An exposed β-sheet poses a mixed chemical problem. Its backbone offers hydrogen bonds with strict geometry, its aromatic side chains favor nonpolar cover, and its charged groups give up water only at a cost. Our target, an H-type lectin domain-containing protein from Streptomyces, presents all three on a patch of strands and loops, and the binder is a nanobody of 124 residues. All structures and binding effects here are computed, not measured, and may be mistaken.

The target sequence, possibly one domain of the protein, is: MASVTHFHYEFSDSNGFAPGTSRGFFFGPYAWNQSAVLVNAHPFDASGSDRTLVVTEVRRRTTPDQFVEITVRNTGRDTMYIWYVELGLISP

The starting nanobody is: QVQLVESGGGLVQAGGSLRLSCAASERTFRFYPMGWFRQAPGKEREFVAAINWDGDFTDYADSVKGRFTISRDNNKNTISLQMNSLKPEDTAVYYCAATRGDADEHQERFYKHWGQGTQVTVSS

Co-folded model of the target and the binder:
Amino acid sequence: MASVTHFHYEFSDSNGFAPGTSRGFFFGPYAWNQSAVLVNAHPFDASGSDRTLVVTEVRRRTTPDQFVEITVRNTGRDTMYIWYVELGLISP
Amino acid sequence: QVQLVESGGGLVQAGGSLRLSCAASERTFRFYPMGWFRQAPGKEREFVAAINWDGDFTDYADSVKGRFTISRDNNKNTISLQMNSLKPEDTAVYYCAATRGDADEHQERFYKHWGQGTQVTVSS
Repeated sequence: MASVTHFHYEFSDSNGFAPGTSRGFFFGPYAWNQSAVLVNAHPFDASGSDRTLVVTEVRRRTTPDQFVEITVRNTGRDTMYIWYVELGLISP
Repeated sequence: QVQLVESGGGLVQAGGSLRLSCAASERTFRFYPMGWFRQAPGKEREFVAAINWDGDFTDYADSVKGRFTISRDNNKNTISLQMNSLKPEDTAVYYCAATRGDADEHQERFYKHWGQGTQVTVSS
């Protein structure tokens, strides 16, 4: 039976995550060496504004340890100062 | 604990090129995503470039995209920053830094190991 371990990451940047830009995020190492990876990036609060994040790349290493790295793009019109990354590792 | 030593800084004319290197002291170097940051006089330190564990993912600050190239050689425990088409606004102390992950590559607060810096001066 598969299981999921969920990691919630909060990021903040007083200089902001500007529209049309991308940045990388590096996660790990994790103990699970055969996990599938699910990932989402989302704004802190989208009310009253055009705030949209897209995960454009997910890269995974399992040797010698499991690492996950992603690229996130701000495709909205607003600069973001707080955002989250949700990471699920699915184990067999 | 990783110890980092930058080299290759100097004085160069605008439009010129310079290559910075950062040597790491430990065999575990390949587990550290790495970055370059810079600090101009009177300014906060800012992100320049980042590279993942194997060197197959790189990212750059918008102000240097297309002009700077980060690379790494895990066999020699080094990273490099090739800087082309240099401008006076690139004048700064350049720092090599390493993180253990769970990090936003652009933010210095996630980098736990830092070199001493190397001065780059671009004259007009």

Numbering runs sequentially along each chain, with no antibody scheme. In the starting model, the binder's CDR3 runs along the target strand carrying Arg23, Gly24, Phe25 and Phe26. CDR1 and CDR2 reach the target's Phe26, Glu69 and the loop bearing Arg61 and Pro64. Each mutant is compared with its parent, the best design up to that point.

We begin in CDR3 with Asp102→Asn and Glu105→Ser, a pair computed to be favorable. Like the aspartate, Asn102 rests against target Tyr9 and hydrogen-bonds to the Gly28 backbone, although its main-chain bond to Phe26 is missing from this model. Ser105 preserves the glutamate's hydrogen bonds to target Gly24 and its contact with Phe26. Elsewhere, binder Phe57 reaches target Ile70 and binder Asp59 engages target Arg23 and Gly24, while binder Trp53 leaves Phe26. Neither original carboxylate had a salt bridge, so neutral groups may do the same work at a lower desolvation cost. We cannot divide the credit, and both mutations enter the parent.

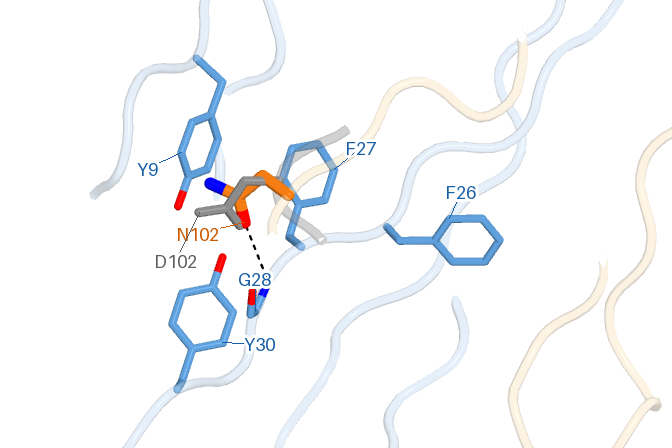
Asp102→Asn near target Tyr9, Phe26 and Gly28, with the old side chain gray, the new one orange and the target's residues blue. Each close-up shows one of several predicted models, with close polar atoms joined by dashes; the text counts only contacts that most of the models share.

Asp54→Tyr, in CDR2, is also computed to be favorable. The aspartate forms a salt bridge with target Arg61, whereas the tyrosine lies against that arginine. An exposed ion pair often gains little over its separately hydrated charges, and an aromatic ring can cover the arginine's flat guanidinium group and aliphatic stem. That is a plausible source of the gain. Tyr54 is carried forward.

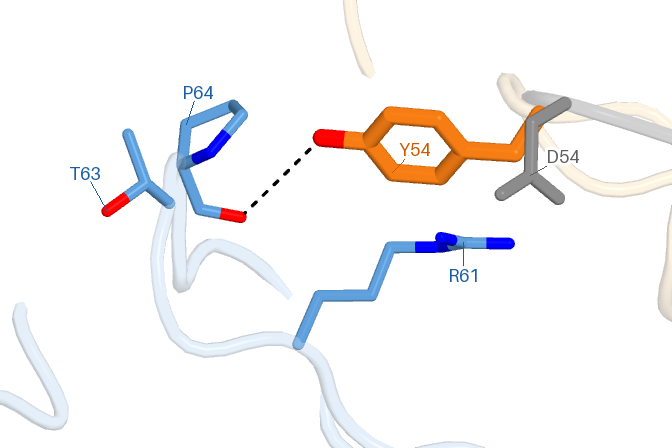
Asp54→Tyr beside target Arg61, Thr63 and Pro64.

For Asp104→Ile in CDR3, the computed effect is strongly unfavorable. In the parent, Asp104 sits against target Phe11 and Phe25 and forms a salt bridge with Arg23. The mutant cannot be placed reliably on the target, so we have no new contacts to read. Isoleucine might seem suited to two phenylalanines, but it removes the arginine's charge partner, which probably matters more. The parent keeps Asp104.

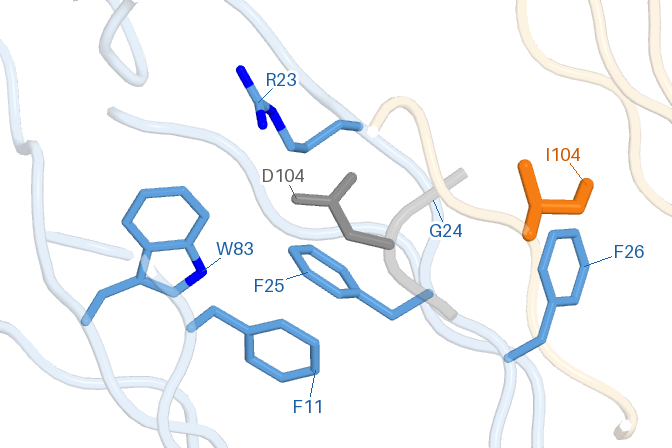
Asp104→Ile, overlaid on the parent's pose, among target Phe11, Arg23 and Phe25.

Gln107→Arg, further along CDR3, is computed to be unfavorable and is dropped. Glutamine hydrogen-bonds to the backbone of target Ser12 and touches Asp13. Arginine does both and adds a salt bridge to Asp13, while binder Arg109 loses its own bond to Ser12. These contacts do not clearly explain the decline, but notice that adding an ion pair does not guarantee a better prediction.

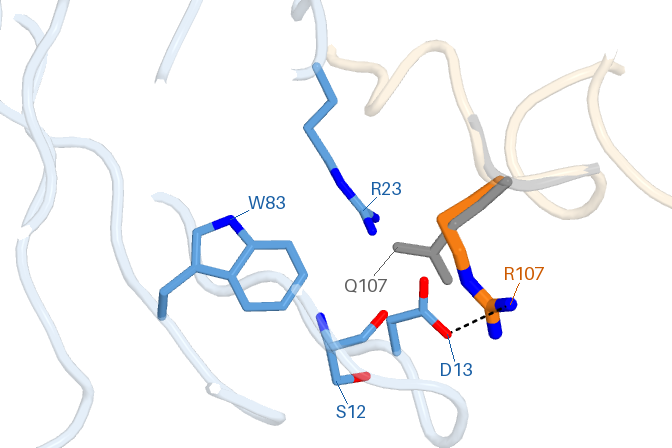
Gln107→Arg with target Ser12, Asp13 and Arg23.

Combining Phe31→Ile in CDR1 with Phe57→Leu in CDR2 gives an unfavorable computed result. Ile31 still touches target Pro64, as the phenylalanine does. Binder Phe57, however, spreads across target Gly24, Phe26, Glu57, Arg59, Glu69 and Ile70, and leucine retains only Phe26. Losing a broad, flat ring from the face of the sheet is the likelier cause, though the pair does not isolate it. Both phenylalanines stay.

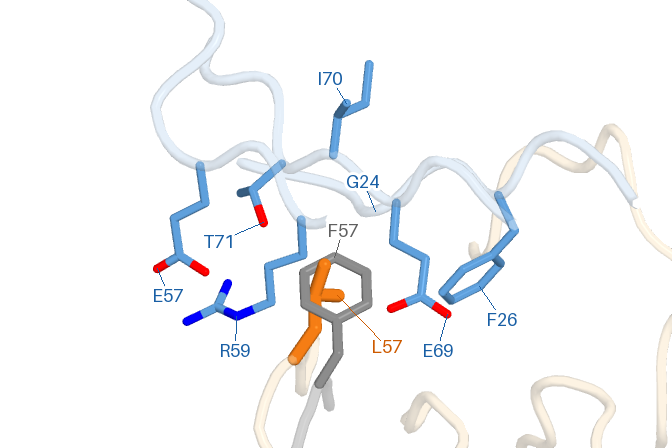
Phe57→Leu over target Gly24, Phe26, Arg59, Glu69 and Ile70.

The CDR1 mutation Tyr32→Trp is computed to be favorable. Neither ring makes a persistent contact with the target. The differences appear in CDR2, where Tyr54 gains contact with target Asp65 and Asp56 is no longer close to the like charge of target Glu69. The larger ring may act indirectly by adjusting how the binder's loops sit, though the contacts cannot establish this. Trp32 joins the parent.

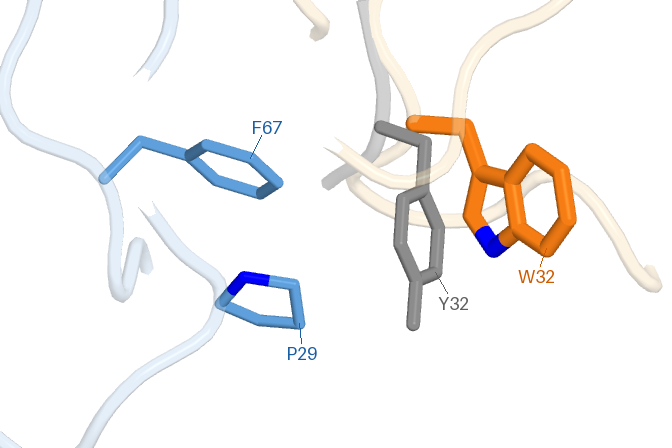
Tyr32→Trp with target Pro29 and Phe67.

With Gly101→Phe in CDR3, the prediction is strongly unfavorable. The glycine only grazes target Phe26, Gly28 and Phe67, and the mutant yields no dependable model of the complex. Sparse contact need not mean spare room. Glycine permits close approach and unusual backbone angles, and a phenyl ring could interfere with either. Gly101 remains.

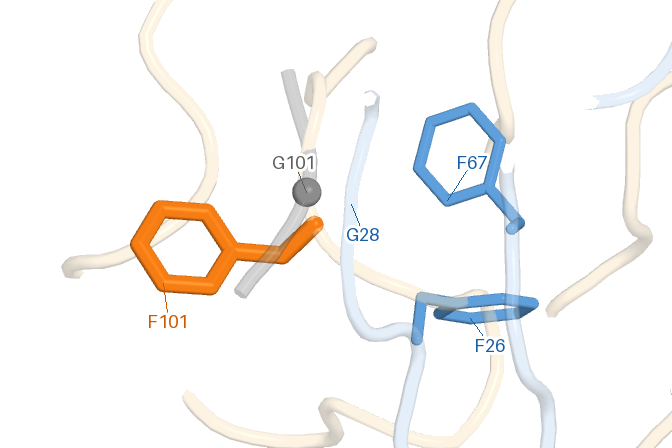
Gly101→Phe, overlaid on the parent's pose, near target Phe26, Gly28 and Phe67.

Tyr54→Ser in CDR2 together with Asn102→Gly in CDR3 is computed to be markedly unfavorable. Serine gives up the tyrosine's contacts with target Arg61, Pro64 and Asp65. Gly102 keeps the main-chain bond to target Phe26, which the current parent shows again, but loses Tyr9 and the hydrogen bond to Gly28. Binder Trp53 now touches Arg61 and binder Gly101 bonds to Gly28, evidently without making up the loss. Either truncation could be responsible, and neither is kept.

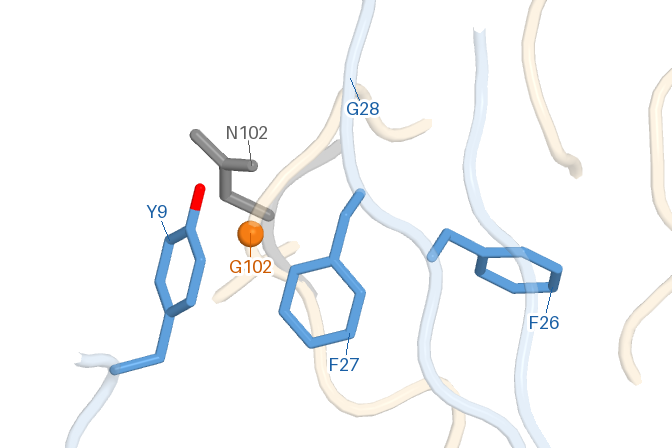
Asn102→Gly beside target Tyr9, Phe26 and Gly28.

Back in CDR3, Asp104→Trp has a strongly unfavorable computed effect. No reliable bound arrangement replaces the aspartate's contacts with target Phe11, Phe25 and Arg23. An indole can in principle stack with all of these, but it is bulky and, like isoleucine, supplies no negative charge. The parent is unchanged.

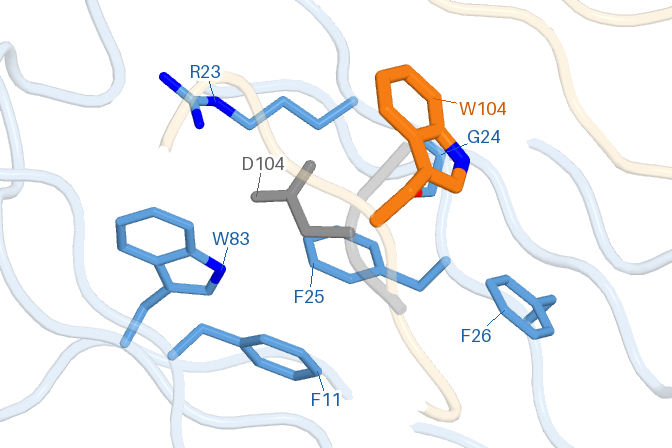
Asp104→Trp among target Phe11, Arg23, Phe25 and Trp83.

The mutant carrying Pro33→Val in CDR1 and Asn102→Tyr in CDR3 is computed to be very unfavorable and is set aside. Proline touches target Phe26 and Phe67, while valine reaches only Phe26. Tyr102 keeps target Tyr9 and adds Phe11 and Phe27, but forfeits the hydrogen bonds to Phe26 and Gly28. Binder Ala50 also loses Phe26. Extra aromatic contact may be a poor exchange for backbone pairing, although the loss of proline's rigidity could matter too.

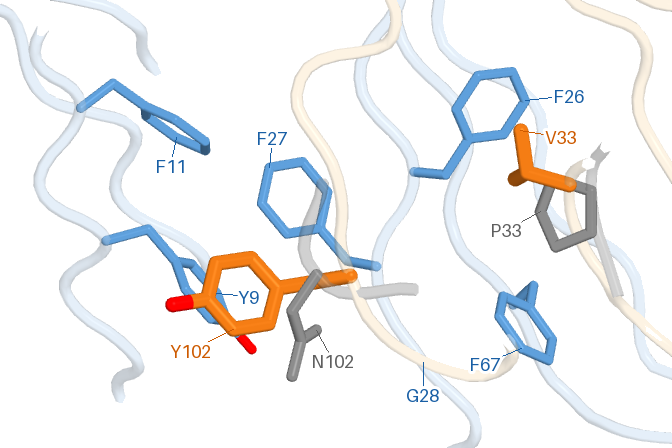
Asn102→Tyr and Pro33→Val with target Tyr9, Phe11, Phe26, Phe27 and Phe67.

Ile51→Thr, in CDR2, is computed to be essentially neutral. Both side chains merely brush target Phe26. Binder Asp56 comes close to target Glu69 while binder Asp104 moves away from target Asp13, trading one like-charge approach for another. Position 51 seems to contribute little directly, and the parent retains isoleucine.

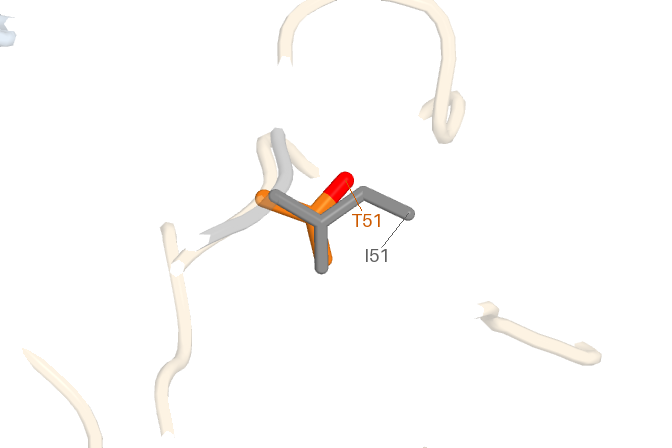
Ile51→Thr, with no target residue near enough to be drawn.

Pairing Phe31→Tyr in CDR1 with Arg109→Ser in CDR3 is computed to be strongly unfavorable. Tyr31 keeps target Pro64 and adds Asp65, while Ser109 loses the arginine's hydrogen bond to the target Ser12 backbone. CDR2 contacts shift too: Tyr54 trades target Asp65 for a bond to the Thr63 backbone, and Asp56 loses its packing against target Arg59. The added hydroxyl may unsettle this region, but the two mutations cannot be separated here. Neither is adopted.

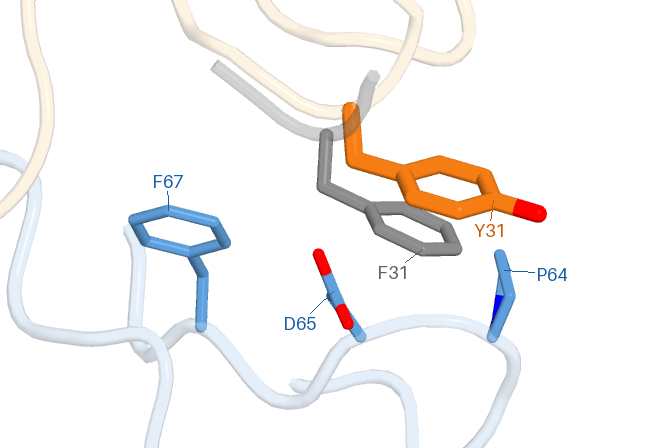
Phe31→Tyr beside target Pro64, Asp65 and Phe67.

Asn52→Trp in CDR2 with Asp104→Tyr in CDR3 likewise comes out as highly unfavorable in the computation. In the parent, Asn52 hydrogen-bonds to target Glu69 and Asp104 pairs with target Arg23. With large rings at both positions, the model finds no trustworthy placement. The earlier mutants at 104 suggest that losing the aspartate could suffice, so we learn little about position 52. The parent stands.

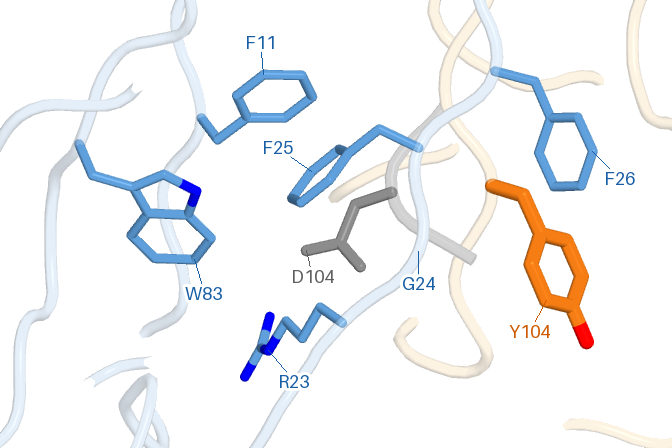
Asp104→Tyr among target Phe11, Arg23 and Phe25.

For Arg109→Leu in CDR3, the computed change is negligible, and the parent keeps its arginine. Leucine loses the hydrogen bond to target Ser12 and makes no lasting contact in its place. That bond therefore looks dispensable, and its loss alone is unlikely to explain the declines with Gln107→Arg or the Phe31→Tyr, Arg109→Ser pair.

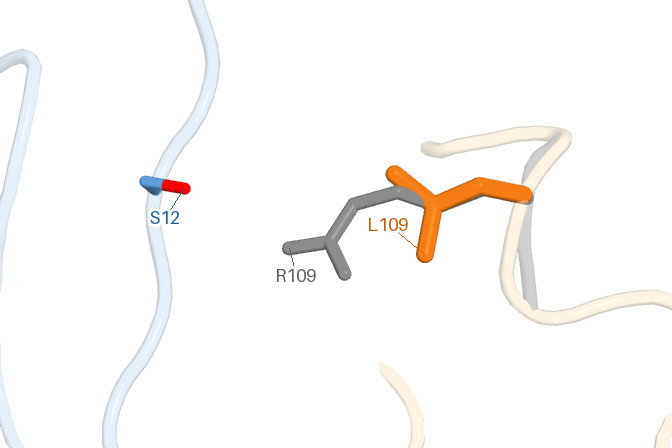
Arg109→Leu near target Ser12.

Asp104→Asn, in CDR3, is computed to be unfavorable, though less so than the bulkier replacements. Asparagine retains contact with target Phe11 and Phe25 and removes the like-charge approach to Asp13, but loses the salt bridge to Arg23. Because the shape hardly changes, this is our cleanest evidence that the charge itself helps. The larger penalties for other residues suggest that size or polarity matters as well. Asp104 stays.

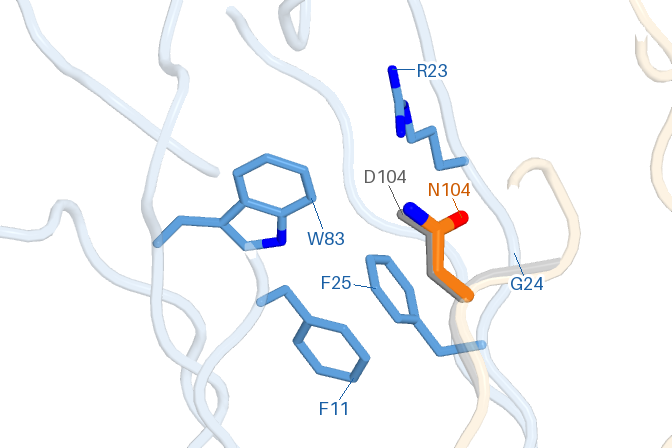
Asp104→Asn with target Phe11, Arg23 and Phe25.

A large unfavorable effect is computed for Phe31→Leu in CDR1 combined with Ser105→Trp in CDR3. Leu31 loses target Pro64. Trp105 keeps the main-chain pairing with target Gly24 and adds contact with Phe25, but lacks the serine's additional hydrogen bond to Gly24. Binder Trp32 now meets target Phe26 and Phe67, while binder Pro33 loses Phe67 and Ala50 loses Phe26. The indole may force the packing to rearrange, but Leu31 could share the blame. Both mutations are discarded.

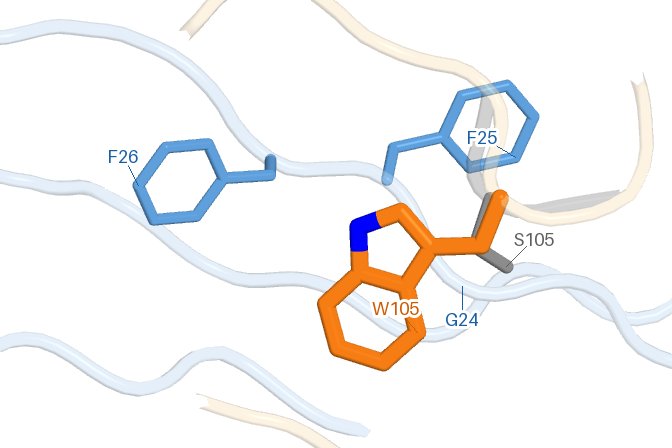
Ser105→Trp along target Gly24, Phe25 and Phe26.

Asp59→Thr in CDR2 with Gln107→Trp in CDR3 is computed to be severely unfavorable and is not carried forward. In the parent, binder Asp59 touches target Arg23 and bonds to the Gly24 backbone, while Gln107 bonds to the target Ser12 backbone. The mutant has no credible bound model. Disturbing either polar contact might be responsible.

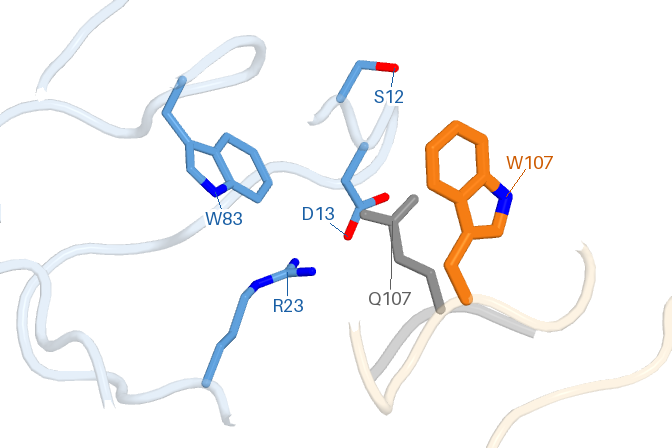
Gln107→Trp near target Ser12, Asp13 and Arg23.

The best design thus carries Tyr32→Trp, Asp54→Tyr, Asp102→Asn and Glu105→Ser. It is computed to be far more favorable than the start, and its interface is modelled with confidence.

Its sequence is: QVQLVESGGGLVQAGGSLRLSCAASERTFRFWPMGWFRQAPGKEREFVAAINWYGDFTDYADSVKGRFTISRDNNKNTISLQMNSLKPEDTAVYYCAATRGNADSHQERFYKHWGQGTQVTVSS

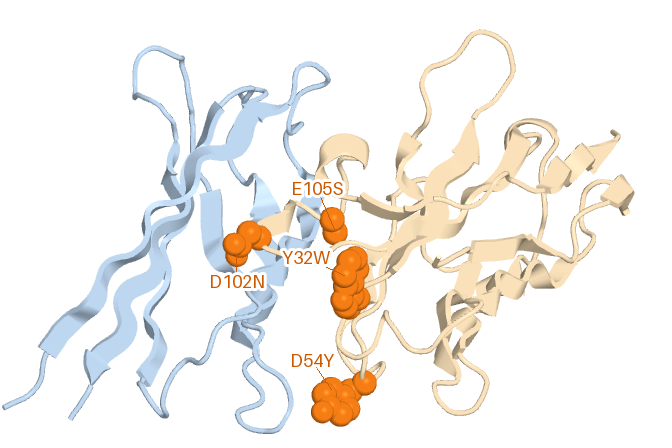
The final complex, with the target pale blue, the binder pale orange and side chains that differ from the start shown as orange spheres.

What, then, does this target want? The predictions favor a CDR3 that pairs its backbone with the target's Gly24 to Gly28 stretch, with glycine at binder position 101 and compact, neutral, polar residues at 102 and 105. They favor aspartate at 104, opposite target Arg23, and glutamine over arginine at 107. In CDR2 they favor aromatic cover, with Tyr54 against target Arg61 and, less certainly, Phe57 across the sheet. Trp32 appears to help indirectly.

The modelled interface also rests on binder Phe31 and Pro33 against target Pro64 and Phe26, and on polar contacts from binder Asn52, Asp56 and Asp59, though none of these is tested alone. Positions 51 and 109 each tolerate a substitution. The predictions argue against neutralizing position 104, putting large side chains into the CDR3 segment that follows the target strand, and shrinking the CDR2 aromatics. They also caution against valuing every salt bridge alike, since the one at 104 appears to matter, the one at 54 is replaceable, and the one added at 107 brings no net gain.